# Reshaping a minibinder against a Pseudomonas DUF1652 protein

The surface covered by the binder in this study consists of an exposed β-strand, a short loop and the helices beside them, and it mixes hydrophobic side chains with charged ones. It belongs to a DUF1652 domain-containing protein from Pseudomonas.

Target sequence: MALNHSEIERLFAKHMPICSCQAKSHDDGTTTLRFTHRDTHDTLTLDAMPDGQLQTERSIQRLCLTLEGEFTSLLARRDAPASRHG

Starting minibinder, 92 residues: GRSLVIRFDSELFAYMERKADIARYLAKEGKKDELRKLIESVKEELYKYLSNKYFKPDKKEKGEKYIKVRILYKVILKSFGFEELEKIVKKD

Predicted complex (target, then binder):
Amino acid sequence: MALNHSEIERLFAKHMPICSCQAKSHDDGTTTLRFTHRDTHDTLTLDAMPDGQLQTERSIQRLCLTLEGEFTSLLARRDAPASRHG
Amino acid sequence: GRSLVIRFDSELFAYMERKADIARYLAKEGKKDELRKLIESVKEELYKYLSNKYFKPDKKEKGEKYIKVRILYKVILKSFGFEELEKIVKKD
Repeated sequence: MALNHSEIERLFAKHMPICSCQAKSHDDGTTTLRFTHRDTHDTLTLDAMPDGQLQTERSIQRLCLTLEGEFTSLLARRDAPASRHG
Repeated sequence: GRSLVIRFDSELFAYMERKADIARYLAKEGKKDELRKLIESVKEELYKYLSNKYFKPDKKEKGEKYIKVRILYKVILKSFGFEELEKIVKKD
């Protein structure tokens, strides 16, 4: 059973509340996910994610655990004054 | 803000799905040595694949590309359950 994009967005927001999520499903069996950090407005786009990875809340929860750790760590370290050139 | 785009490969995901099925079977059967070897092989193959896709042999890892490989490696392993399976073989 495949989740629709609204359910996917809701589940990502539930399990990764530091970000908002926009999902766009494609006819080729993939979905593009755009995460926007609520405080910094930085974005992370996961393009062409196979729909099989988005079929259950458990699969989405697993992704959130990994993404939240990497996203927060990555952006927090990059928010220092050294961001003059990105 | 900053923007980072990570693109997935359907052939890589099919490979990972097959290996995850085998790994879950080995875990269920209690075959920890075979499971450990499979996990190490999958991690090594995944890192090699992602590194070849994003890093050339004569280039050092840098900024955005290193971040993409690290995120992809962790996201893929986590989403297929390998980090949880790794805990099973490490408890002993």

All structures here are computer models, and every effect on binding is predicted from them rather than measured. Each mutant is made from, and compared with, the best design so far, called the incumbent. Changes always refer to binder residues.

## I71R

This change puts a positive charge in place of I71 in helix 3. The starting design has no reliable placement on the target, so the isoleucine has no assignable partners. By the score, the mutant is about level with the start. It also lacks a reliable placement and is not kept.

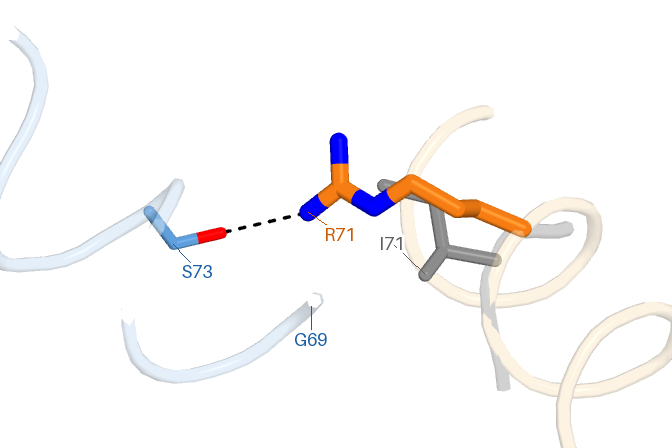
I71R near target G69 and S73, with the old binder laid onto the new pose; the old side chain is gray, the new one orange and target residues blue. Throughout, dashed lines are the polar contacts of just the one model drawn; the description keeps to bonds found in a majority of the models.

## K74R

K74, also in helix 3 and without known partners, becomes another positive residue. Predicted binding hardly moves. The arginine has no trustworthy contacts, and the start remains the incumbent.

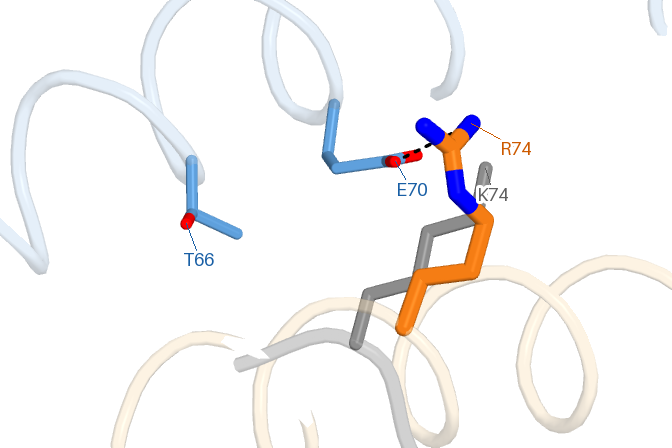
K74R with target T66 and E70.

## L4E

In strand 1, an acid replaces hydrophobic L4, whose contacts are undefined. The score is essentially unchanged, so leucine stays. With neither design docked convincingly, this says little about what the position prefers.

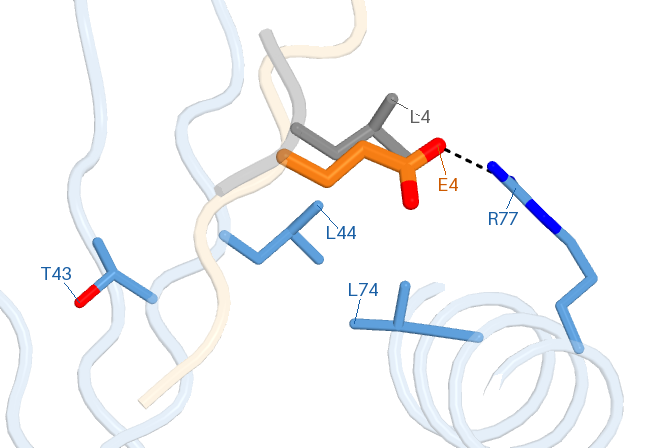
L4E with target T43, L44, L74 and R77.

## S3E and L4I

Two strand neighbors with no established contacts change together, one gaining a charge and the other a β-branch. The pair is predicted to leave binding much as it is. The placement remains uncertain, and neither change is kept.

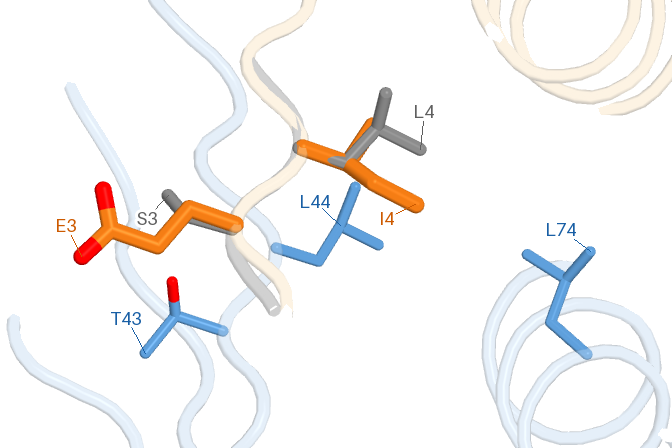
S3E and L4I with target T43, L44 and L74.

## R2Y, R7K, F8L and F13P

These changes span the opening loop, strand 1 and helix 1, where the old partners are likewise unknown. The mutant is inferior by the score and is dropped. Proline may disturb helix 1, but there are no dependable contacts to explain the loss.

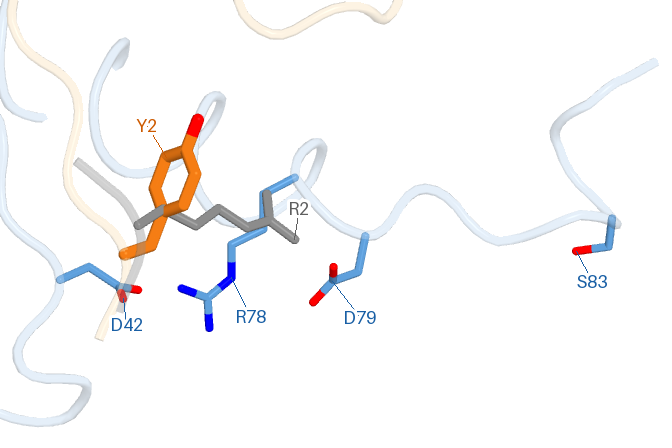
R2Y with target D42, R78, D79 and S83.

## V5I, F8H, F13L and S79N

Both F8 and F13 are replaced, along with a strand valine and a loop serine, none with defined partners. Together the changes are predicted to diminish binding, and the start stays. Losing two phenyl rings could cost packing, though the docking is too uncertain to tell.

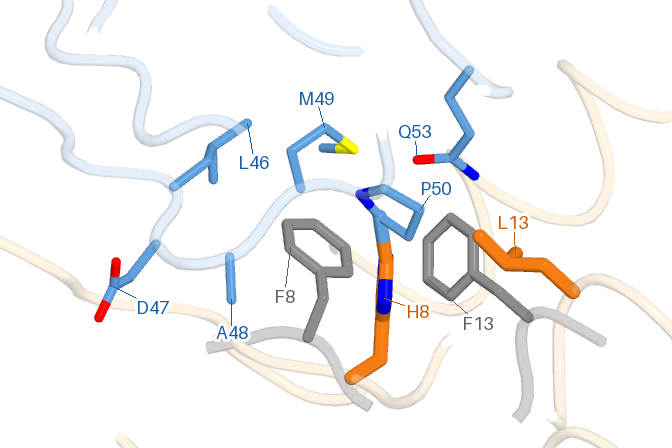
F8H and F13L with target L46, D47, A48, M49, P50 and Q53.

## R2K, I6S, R7Y and I67L

Position 2 stays positive, strand 1 loses an isoleucine and an arginine, and helix 3 takes a conservative swap. The old contacts are again unresolved. By the score, this mutant is inferior to the incumbent. It is discarded, with no credible docking to suggest a cause.

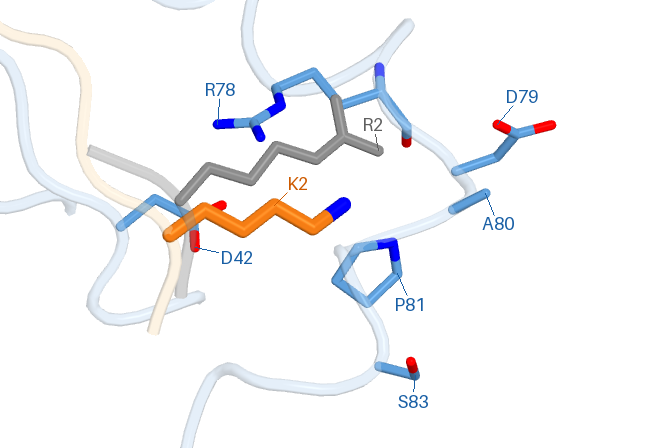
R2K with target residues including D42, R78 and D79.

## R2I and F80L

Aliphatic side chains replace R2 in the opening loop and F80 in helix 4, neither of which has assignable contacts. The modelled interface improves, and this mutant becomes the incumbent.

The binder now has a well-defined position. I2 rests against target D42 and R78, with a hydrogen bond involving backbone to D42 and a backbone-to-backbone one with T43. L80 only grazes target Q53. Removing a positive charge near target R78 may help, as may shrinking residue 80, but the two effects cannot be separated.

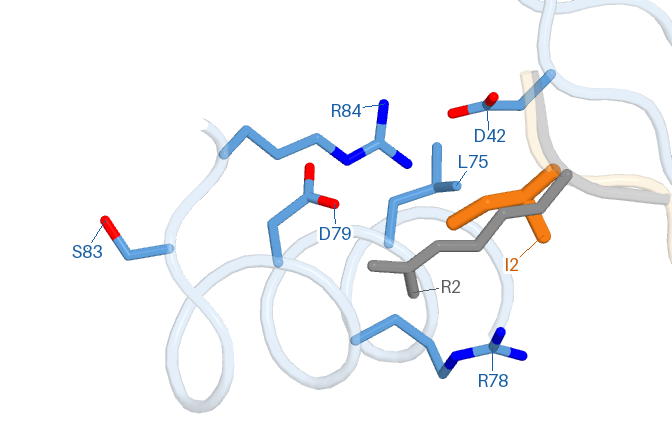
R2I with target residues including D42, L75 and R78.

## F13Y, E17D, S79T and L80F

All four old residues lie near target Q53: F13 packs against it and P50, S79 leans on it, and E17 and L80 brush it. The modelled interface deteriorates sharply, so the incumbent stands. The defined placement is lost, possibly because added bulk at positions 13, 79 and 80 crowds this patch.

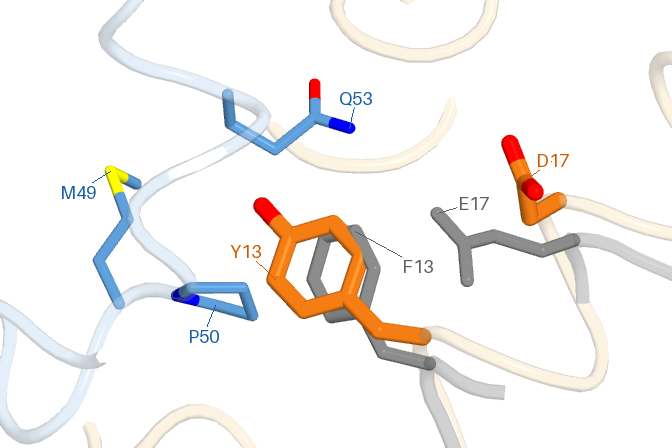
F13Y and E17D with target M49, P50 and Q53.

## I2N, S3N, R7Y and K78Q

In the incumbent, I2 contacts target D42, T43 and R78, and S3 hydrogen-bonds to T43. R7 lies against target D47, while K78 skims R62 and T66. The mutant comes out about even by the score and is not adopted.

N2 keeps the backbone bonds but loses target R78. N3 and Y7 preserve their predecessors' contacts, and Q78 settles against target R62. The surviving backbone pairing may explain the tolerance.

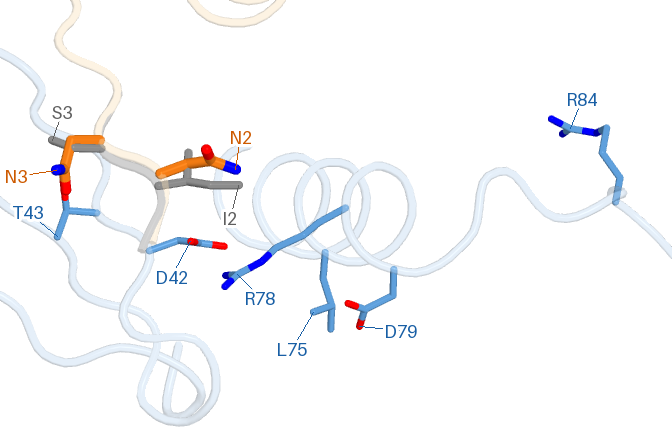
I2N and S3N with target residues including D42, T43 and R78.

## E17H and V75A

E17 in helix 1 lightly contacts target Q53, and V75 in helix 3 just reaches target M49, L63, T66 and L67. The changes are predicted to diminish binding greatly, and both are rejected. No reliable docking survives. Alanine may leave a gap over this largely hydrophobic patch, although the histidine could also be responsible.

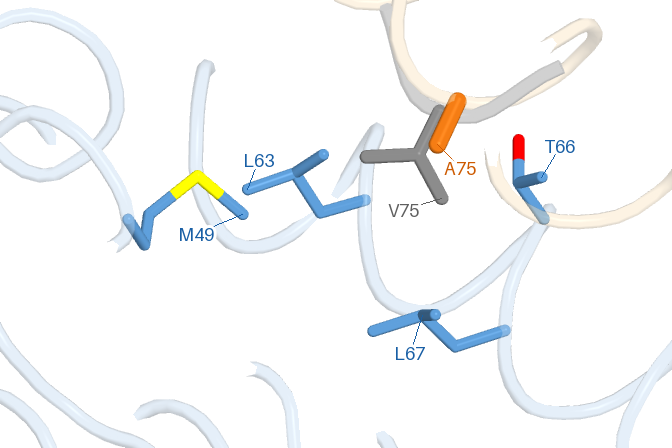
V75A with target M49, L63, T66 and L67, the mutant laid onto the earlier design's pose.

## I67E

An acid replaces I67, a helix 3 residue that sits against target L74. This single change is predicted to boost binding, and it joins R2I and F80L in the incumbent.

E67 still touches L74 and adds a salt bridge to target R77. Glutamate probably suits this spot because its methylene groups cover the leucine while its carboxylate reaches the arginine.

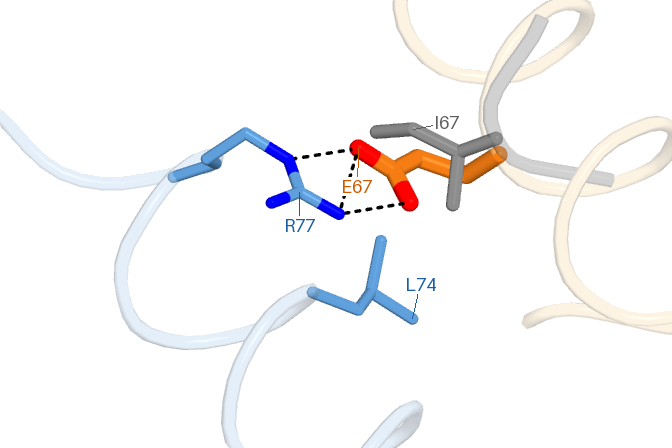
I67E with target L74 and R77.

## G1N

The terminal glycine, in glancing contact with target D42 and R78, gains a polar side chain. The modelled interface holds about steady, and glycine stays. N1 also reaches target T40 and H41, but such faint contacts at a chain end seem to add little.

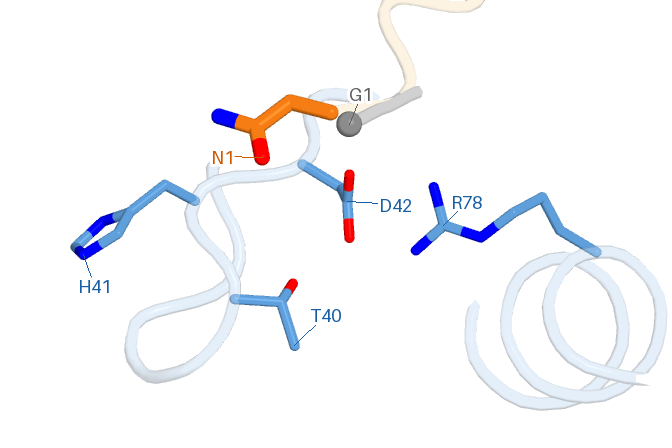
G1N with target T40, H41, D42 and R78.

## F13W and R70F

F13 packs against target P50 and Q53. R70, in helix 3, forms a salt bridge with target E70 but also lies near positive R77. By the score, the mutant is far inferior, and it is set aside.

The binder no longer docks convincingly. Tryptophan may be too large for the site, and phenylalanine cannot form the salt bridge; either could account for the loss.

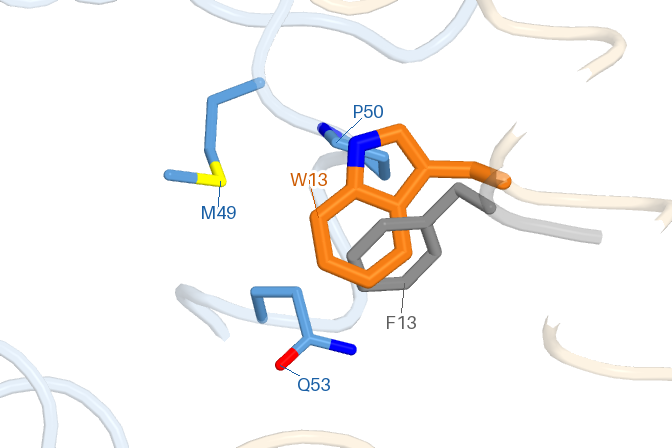
F13W with target M49, P50 and Q53.

## I2F, I6V, L80E and E84R

In the incumbent, I2 nestles among target D42, L74, L75 and R78. I6 contacts target L44 and L46 while pairing with the backbone of T45 and D47. L80 grazes target Q53, and E84 has no consistent partner. The modelled interface improves greatly, and all four changes are carried forward.

F2 fills the same site with a larger ring. V6 keeps the backbone pairing but gives up the leucine contacts. E80 packs against target Q53, makes a backbone hydrogen bond with it and also bonds to S59, while R84 finds no lasting partner. Fuller packing at position 2 and new polar bonds at 80 are plausible causes, though neither is tested alone.

Elsewhere, binder F13 gains target M49, I71 gains L44, and K78 approaches the like-charged R62. Binder F8 loses target A48 and P50, and K74 loses its salt bridge to E70.

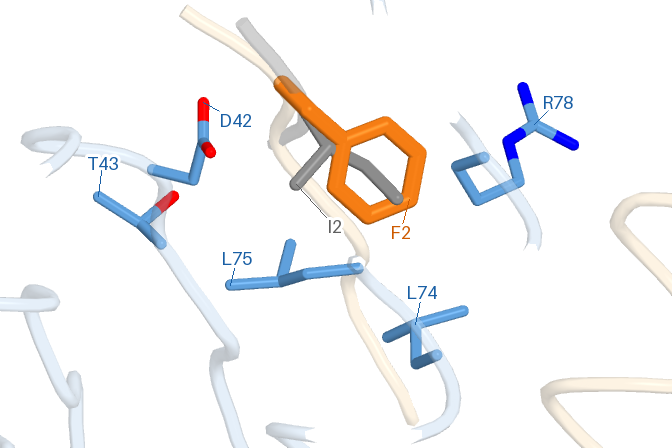
I2F with target D42, T43, L74, L75 and R78.

## I71R

Arginine again replaces I71, which now rests against target L44. The change is predicted to diminish binding severely, so isoleucine stays. The placement becomes uncertain, probably because a long, charged side chain fits poorly against the leucine. The same change may have been neutral at the start because there was no settled interface to disrupt.

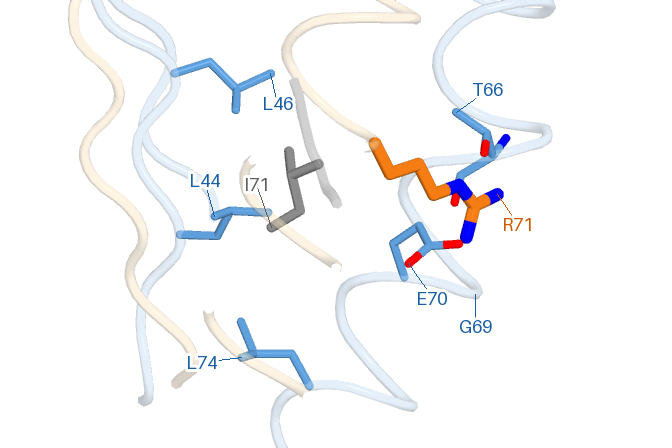
I71R with target residues including L44, L46 and E70, the mutant laid onto the earlier design's pose.

## What the target wants from a binder

The best design comes from the I2F, I6V, L80E and E84R mutant. Relative to the start it carries R2F, I6V, I67E, F80E and E84R, and it is far superior by the score, with a confidently modelled interface.

Final sequence: GFSLVVRFDSELFAYMERKADIARYLAKEGKKDELRKLIESVKEELYKYLSNKYFKPDKKEKGEKYEKVRILYKVILKSEGFERLEKIVKKD

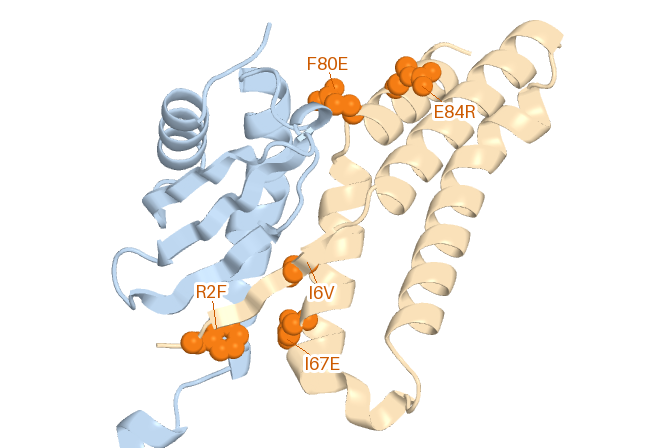
The final complex, with the target pale blue, the binder pale orange and side chains that differ from the start as orange spheres.

The predictions favor a binder whose residues 2, 4, 6 and 8 pair backbone to backbone with the target strand from T43 to D47. Hydrophobic side chains flank this pairing: F2 against target L74 and L75, L4 and I71 against L44, F8 against L46 and M49, F13 against M49 and P50, and V75 against L67.

Around them, the models favor complementary polar groups. Binder E67 pairs with target R77, R70 with E70, and R7 with D47. Binder E80 bonds to target Q53 and S59, while E83 bridges to R58 and R62, and E86 to R62.

The clearest thing to avoid is arginine at position 71 once the interface has formed. Less certainly, because these changes come in groups, the predictions also disfavor enlarging F13, shrinking V75 and removing the charge of R70.